Target, an acyl-CoA thioesterase from Hyphomicrobiales: MTRPTFTVTRKIRFGHVDPAGIVYYPHYFDMFNGVVEDFFDDCVGASFQAMRSEFGVVTPLRNIEADFIAPCRIGDKLDLALTLVKVGRTSLRILIDGTVNGSPRLAAKLAIVFVSAGDGRAVEPPPSVQARLKELAAD

Starting nanobody, numbered sequentially rather than by an antibody scheme: QVQLQESGGGLVQAGGSLRLSCAASGSLSSIDFVGWYRQAPGKQRELVAVISGVATMRADSVKGRFTISRDNAKNTVYLQMDSLRPEDTAVYYCNAVRLSNLRQEYWGQGTQVTVSS

The two are predicted to dock like this:
């Protein structure tokens, strides 16, 4: 049972690539952040903005380790599949696997912490968010 | 205004280890990414590993064998290369990137790594 929790597709555009038409690696990190944001928006049902404004909670990245398997080129449609590995009390461990037409391009491990926007201490996410995350991880 | 100098290259037997150093003449605090590329004769330059804050990326071909790390006090980035193979033979280049409206890249001169069988 290893279906991804959430999948989005990013088209690789001129602004993502170097002169050889290959994705310039800093843009992958931006894409990882975007996938997590989309996951919270579209799958969890609680945007980063709503969590901050309504609950004072933000989601900094504690750690990311990524493996570059093969380059992505301009025009590619990069499928980014997010899998929840672990829902901690104040943290998440996430995998993101990137493929183009099923061919592996990258794999990333992310650790995210929920923290208070006011003082930066680790906190539990809002109860509805925690419940939803646990529901998604049990699948 | 960042100048990069690689060191630590040389000849090593297969299975051996080397540690490459990239020392910066200028603060790395304004640099978003520091990394290592390599280029073997007749091949395109390829990304080996990069580090930024709490994030790292590495080529899958070096996974489990190469580790990138950063010492801010010494203004230096390291590439620890273990379990070296002849196919790791290449010139290794340090690269630093500052993301801004005008993307700025800085490159070192390169250091040769030769892995004999």
């Amino acid at each position: 049972m290893t279906r991804p929790t959430f999948t989005v597709t990013r088209k690789i555009r001129f602004g993502h690539v170097d002169p050889a038409g290959i994705v310039y690696y800093p843009h992958y990190f931006d894409m990882f952040n975007g996938v997590v944001e989309d996951f919270f928006d579209d799958c969890v049902g609680a945007s980063f903005q709503a969590m901050r404004s309504e609950f004072g909670v933000v989601t900094p990245l504690r750690n990311i380790e990524a493996d570059f398997i093969a380059p992505c080129r301009i025009g590619d449609k990069l499928d980014l599949a997010l899998t929840l590995v672990k829902v901690g009390r104040t943290s998440l461990r996430i995998l993101i696997d990137g493929t183009v037409n099923g061919s592996p391009r990258l794999a990333a491990k992310l650790a995210i912490v929920f923290v208070s926007a006011g003082d930066g201490r680790a906190v539990e996410p809002p109860p509805s968010v925690q419940a939803r995350l646990k529901e998604l991880a049990a699948d | 205004q960042v100048q990069l100098q690689e060191s630590g290259g040389g000849l090593v037997q297969a299975g051996g280890s080397l540690r490459l150093s990239c020392a910066a003449s200028g603060s790395l605090s304004s640099i978003d990414f520091v990394g290592w590329y390599r280029q073997a004769p007749g091949k395109q330059r390829e990304l080996v590993a990069v580090i930024s804050g709490v994030a790292t990326m590495r080529a899958d071909s070096v996974k489990g064998r190469f580790t990138i790390s950063r010492d801010n006090a010494k203004n230096t980035v390291y590439l620890q290369m273990d379990s070296l193979r002849p196919e790791d033979t290449a010139v290794y280049y340090c690269n630093a990137v500052r993301l801004s409206n005008l993307r700025q890249e800085y490159w070192g001169q390169g250091t040769q790594v030769t892995v004999s069988s």

All structures and binding changes described here were predicted computationally, not observed experimentally.

## Variant 1: A59D

With A59D, the complex was predicted to be far more loosely bound than with the starting design, which remained the baseline. Binder Ala59, in CDR2, had only grazed target Phe68, and the variant could not be placed reliably on the target. A larger, charged side chain was probably hard to accommodate beside that aromatic ring.

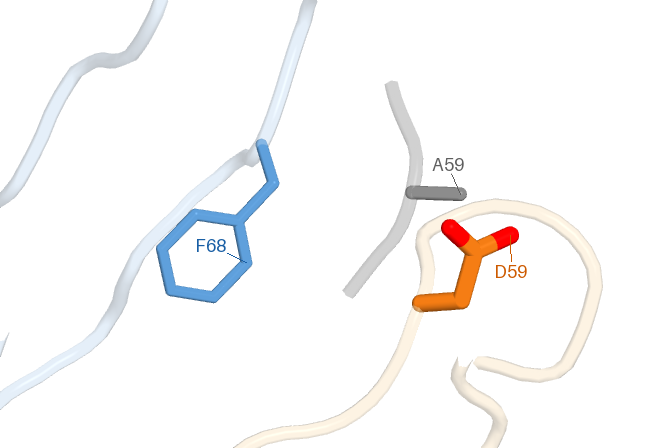
A59D near target Phe68, with the old side chain in gray, the new one in orange and the target residue in blue. Only one of the repeated predictions is pictured each time, with dashes for its possible hydrogen bonds; some don't hold up in repeat predictions, and the text doesn't count them.

## Variant 2: V50A and R58Y

Introducing V50A and R58Y into CDR2 gave a large decline in predicted binding, and neither edit was kept. Binder Val50 had rested against target Tyr25, while Arg58 had formed backbone hydrogen bonds with target Ala66 and Phe68 and a salt bridge with Asp67. No dependable binding mode emerged. Reduced nonpolar contact with Tyr25 was one plausible cause, but this variant did not separate the two edits.

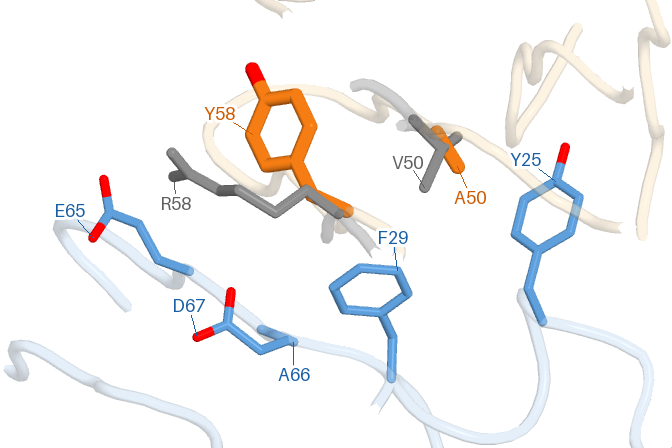
V50A and R58Y with target Tyr25, Phe29, Glu65, Ala66 and Asp67.

## Variant 3: E105I

Once E105I was made in CDR3, the binder was predicted to grip the target more tightly, and this variant became the baseline. Binder Glu105 had both touched and hydrogen-bonded to target Tyr24. Isoleucine kept only the packing, suggesting that a nonpolar neighbor suited the ring better than a carboxylate did.

Elsewhere, binder Gly35 gained a backbone hydrogen bond to target Tyr25, and binder Val97 and Leu102 reached target Pro26. Binder Val54 lost its contacts with target Asn63, and binder Arg103 no longer touched Tyr24.

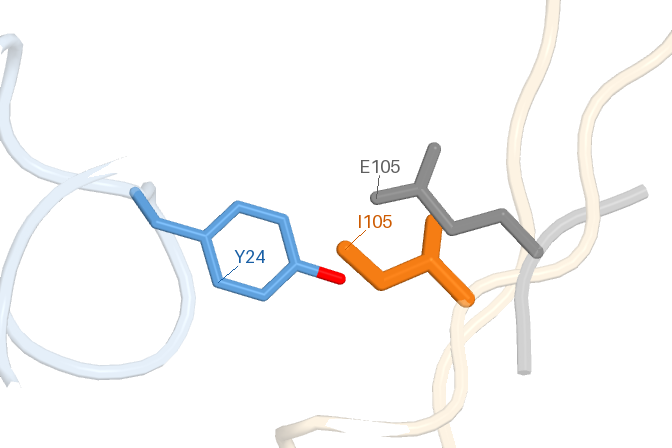
E105I beside target Tyr24.

## Variant 4: T56S

For T56S in CDR2, the computed result was weaker binding, so threonine was retained. Both residues made the same backbone hydrogen bonds to target Ile64 and Ala66, so the contacts did not explain the loss. The smaller, more flexible serine may have supported the extended backbone less well.

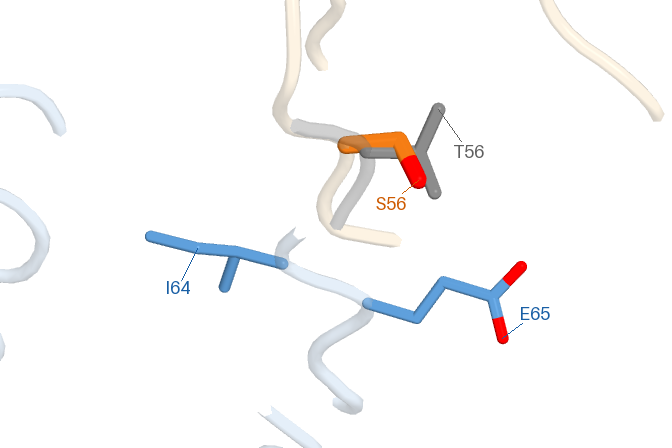
T56S beside target Ile64 and Glu65.

## Variant 5: V50F and M57V

With V50F and M57V in CDR2, the modelled complex appeared much more loosely bound, and the baseline was unchanged. Binder Val50 had contacted target Tyr25, and binder Met57 had nestled among target Tyr28, Phe29, Phe32, Ala66 and Phe68. The variant had no well-defined position on the target. Phenylalanine may have crowded Tyr25, valine may have been too short to fill the aromatic pocket, or both.

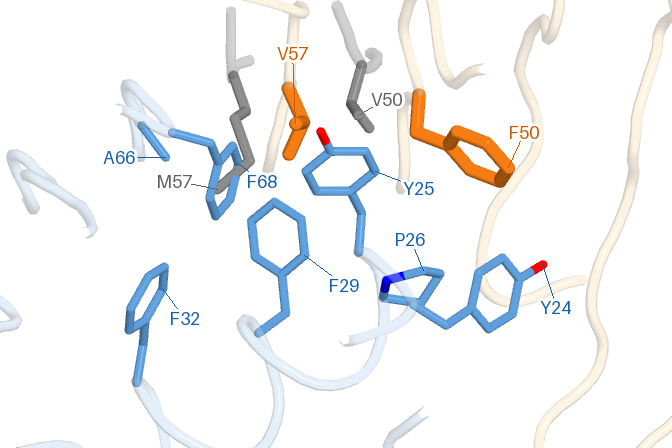
V50F and M57V with target Tyr24, Tyr25, Pro26, Phe29, Phe32, Ala66 and Phe68.

## Variant 6: R58D

Introducing R58D produced a steep fall in predicted binding, and the edit was discarded. It reversed the charge of the binder residue that had paired with target Asp67, and no trustworthy complex was obtained. Repulsion was a likely contributor, particularly as binder Asp60 already placed a negative charge near Asp67. Aspartate's low preference for strands may also have disturbed the backbone pairing.

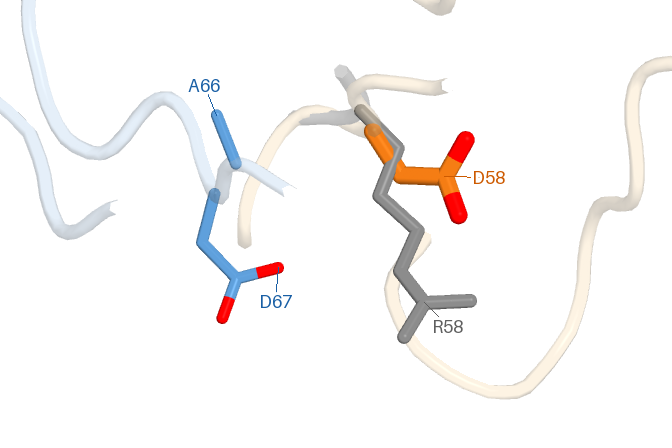
R58D, laid onto the baseline's pose, with target Ala66 and Asp67.

## Variant 7: M57I and A59V

Once M57I and A59V were made in CDR2, the binder was expected to hold the target far more loosely than the baseline did, and both were dropped. Binder Met57 had occupied the target's aromatic pocket, with Ala59 at the edge of target Phe68; the new contacts could not be assigned with confidence. Both replacements were nonpolar but branched close to the backbone, which pointed to a problem of shape at one or both positions.

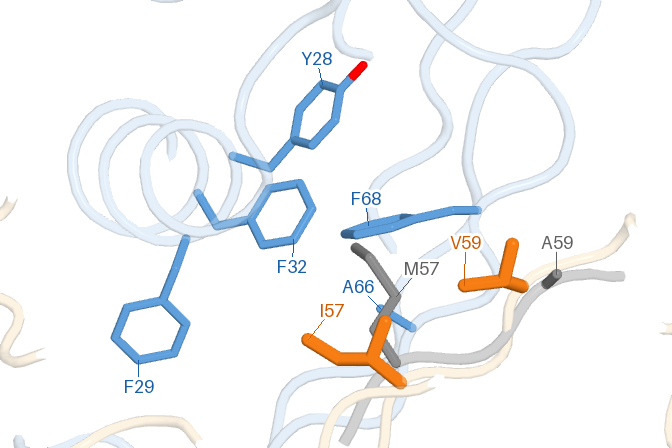
M57I and A59V with target Tyr28, Phe29, Phe32, Ala66 and Phe68.

## Variant 8: F33I

For F33I in CDR1, the prediction was a severe deterioration in binding, so phenylalanine stayed. Binder Phe33 had lain against the target's helical residues Tyr25, Pro26 and Phe29, whereas the variant found no convincing orientation. Isoleucine preserved hydrophobicity but presumably could not replace the broad, flat face that phenylalanine offered to these rings.

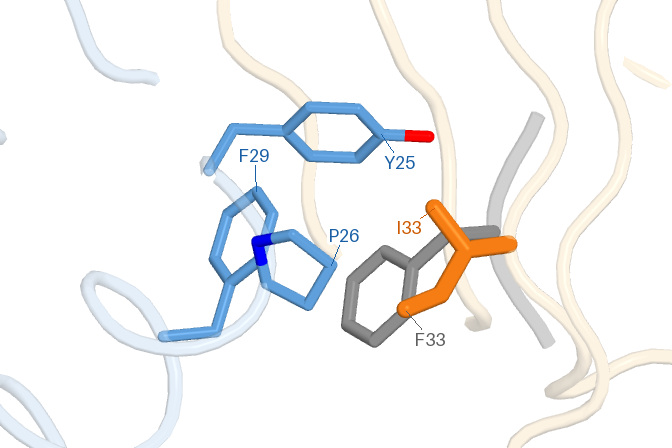
F33I with target Tyr25, Pro26 and Phe29.

## Variant 9: G53N

With G53N in CDR2, the complex was predicted to be more tightly bound, and the edit joined E105I in the baseline. Neither glycine nor asparagine at this binder position made a persistent contact with the target, so the contacts offered no explanation. An indirect effect, such as reduced flexibility of the loop, was possible.

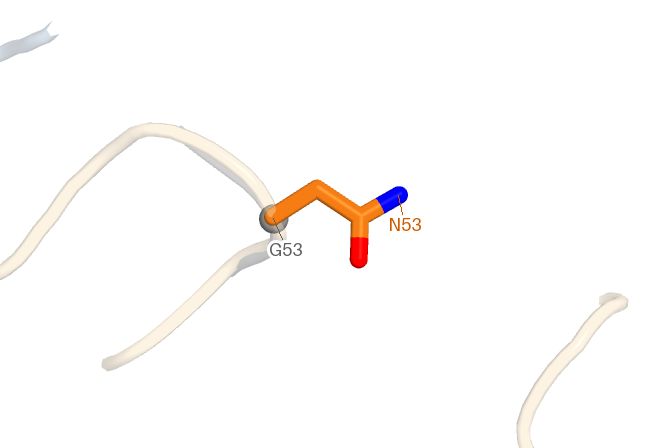
G53N, with no target residue close enough to be drawn.

## Variant 10: V54L and T56Q

Introducing V54L and T56Q into CDR2 lowered predicted binding, and the pair was not carried forward. Binder Val54 had touched target Arg62 and paired with the backbone of Ile64. Leucine kept these contacts and added packing against target Leu61 and Ile64 and a backbone hydrogen bond to Asn63. Binder Gln56 retained threonine's backbone bonds to target Ile64 and Ala66. The added contacts thus brought no net benefit, and the loss could not be traced to either edit.

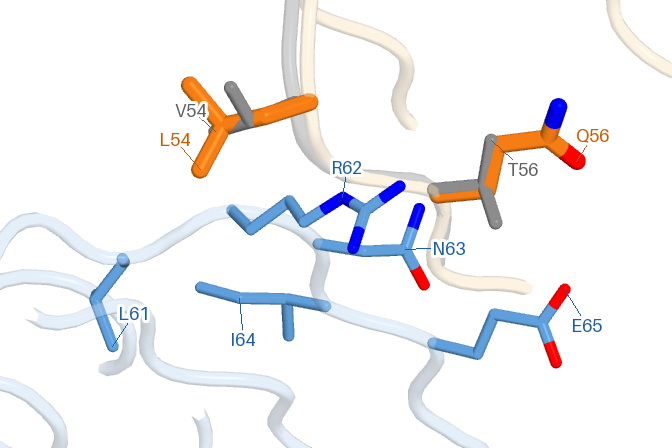
V54L and T56Q with target Leu61, Arg62, Asn63, Ile64 and Glu65.

## Variant 11: V54N and V97A

Once V54N in CDR2 and V97A in CDR3 were made, the modelled grip was tighter than the baseline's, and both were adopted. Binder Asn54 gave up valine's contact with target Arg62 and hydrogen-bonded to the backbone of Leu61, while still pairing with Ile64. Binder Ala97 kept contact with target Tyr24 but lost Pro26, and binder Asn95 came to lie against target Tyr25. The amide may have satisfied an exposed backbone group, or alanine may have let CDR3 settle more favorably; neither edit was tested alone.

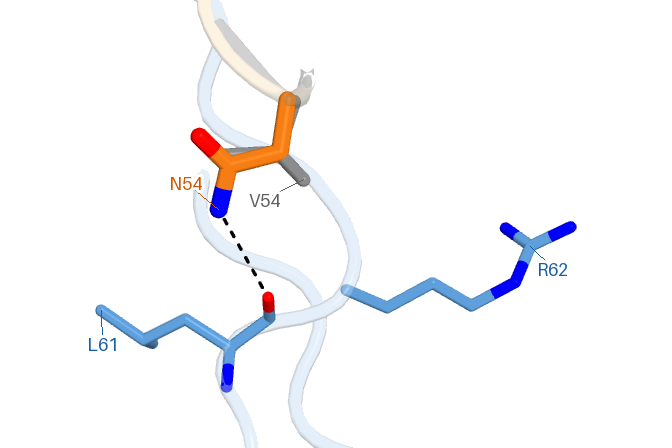
V54N with target Leu61 and Arg62.

## Variant 12: F33Y

For F33Y, the computed outcome was much weaker binding, and the baseline stood. Tyrosine added only a hydroxyl to the binder ring that had met target Tyr25, Pro26 and Phe29, yet the variant could not be positioned with any certainty. The site probably lacked either room or a hydrogen-bonding partner for that group.

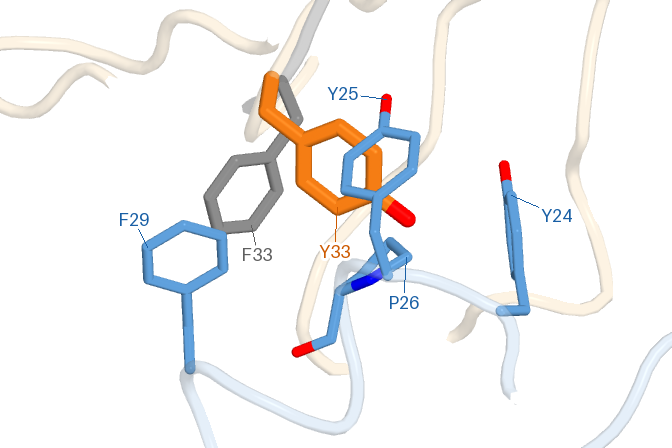
F33Y, laid onto the baseline's pose, with target Tyr24, Tyr25, Pro26 and Phe29.

## Variant 13: T56R and I105M

With T56R in CDR2 and I105M in CDR3, the modelled complex appeared more tightly bound, and it became the baseline. Binder Arg56 made the same backbone bonds to target Ile64 and Ala66 as threonine had. Binder Met105 kept isoleucine's contact with target Tyr24 and also reached Asp18. Methionine's length may have helped, as may arginine's positive charge near target Glu65, although no salt bridge appeared there. Their contributions were not separated.

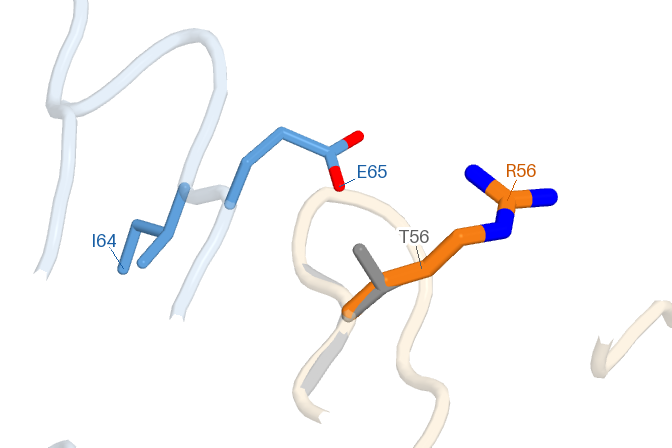
T56R beside target Ile64 and Glu65.

## Variant 14: R58Y

Introducing R58Y alone gave no appreciable shift in predicted binding, and arginine was retained. Binder Tyr58 preserved the backbone bonds to target Ala66 and Phe68 but lost the salt bridge with Asp67, and binder Met57 lost contact with target Tyr28. The salt bridge therefore seemed dispensable, implying that R58D had suffered from the aspartate itself. The result also cast suspicion on V50A in variant 2, although the baseline had since changed.

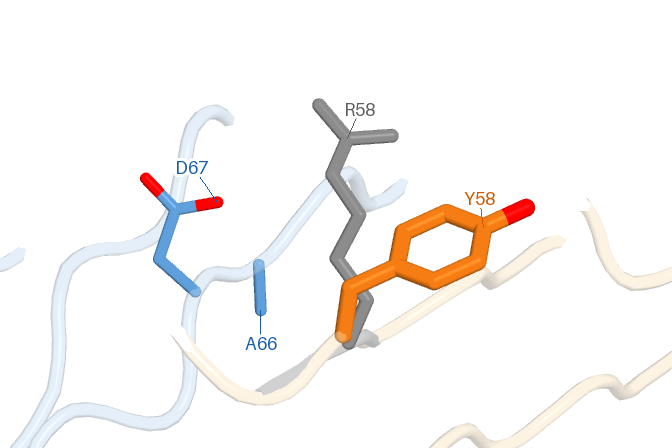
R58Y with target Ala66 and Asp67.

## Variant 15: V50P

Once V50P was made, the binder was predicted to grip far more loosely than the baseline, and the edit was rejected. Binder Val50 by then contacted both Tyr25 and Phe29 of the target, while the proline variant yielded no reliable arrangement. Proline restricts the backbone and lacks an amide hydrogen, so it may have distorted the start of CDR2 as well as its packing.

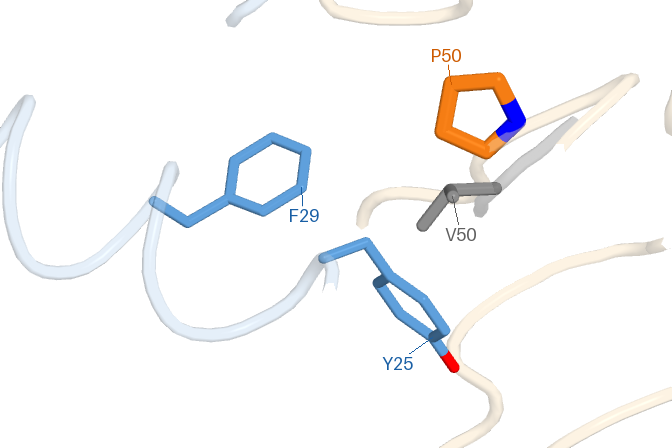
V50P, laid onto the baseline's pose, with target Tyr25 and Phe29.

## Variant 16: F33G

For F33G, the prediction was a large loss of binding, and the edit was not kept. Binder Gly33 made a backbone hydrogen bond to target Tyr25, but the ring's packing against Tyr25, Pro26 and Phe29 disappeared. Binder Ala97 switched from target Tyr24 to Tyr25. These new contacts apparently could not compensate for the missing aromatic surface.

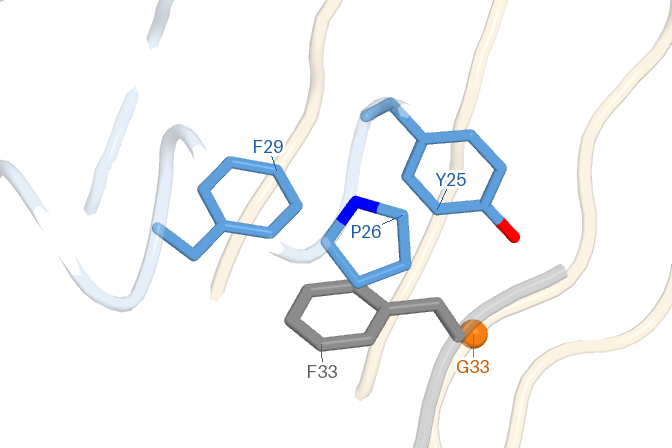
F33G with target Tyr25, Pro26 and Phe29.

## Final design and target preferences

The best design was variant 13, which carried G53N, V54N, T56R, V97A and E105M relative to the starting nanobody and was predicted to bind far more strongly, with a confidently modelled interface.

Final sequence: QVQLQESGGGLVQAGGSLRLSCAASGSLSSIDFVGWYRQAPGKQRELVAVISNNARMRADSVKGRFTISRDNAKNTVYLQMDSLRPEDTAVYYCNAARLSNLRQMYWGQGTQVTVSS

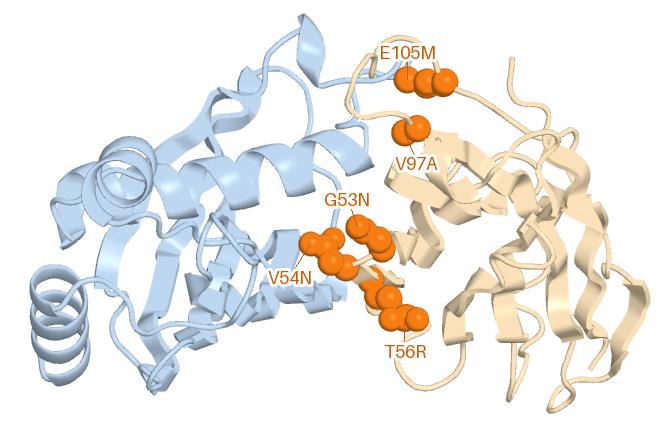
The whole final complex, with the target in pale blue, the binder in pale orange and side chains that differ from the start as orange spheres.

The predictions favored a binder that paired its backbone with the target strand at Ile64, Ala66 and Phe68, using positions 54, 56, 58 and 60. Side chains along this stretch had some latitude. Position 58 accepted arginine or tyrosine, but an aspartate near target Asp67 was strongly disfavored. Asn54 and Arg56 each arrived in a favorable pair of edits, whereas Ser56 and the combination of Leu54 with Gln56 were unfavorable. Just outside the interface, asparagine was preferred to glycine at position 53.

The target's aromatic surface appeared more demanding. The predictions favored phenylalanine at binder position 33 against target Tyr25, Pro26 and Phe29, and strongly disfavored isoleucine, tyrosine and glycine there. They also favored keeping the binder's compact, nonpolar Val50, its long, flexible Met57 and its small Ala59, although Met57 was only ever changed alongside another residue. Beside target Tyr24, binder position 105 did better with a nonpolar side chain than with glutamate, and a small alanine at position 97 was compatible with the best design. Around this aromatic core, the predictions argued against proline at binder position 50, a negative charge at 59, and changes in the size or shape of the side chains at 33, 50 and 57.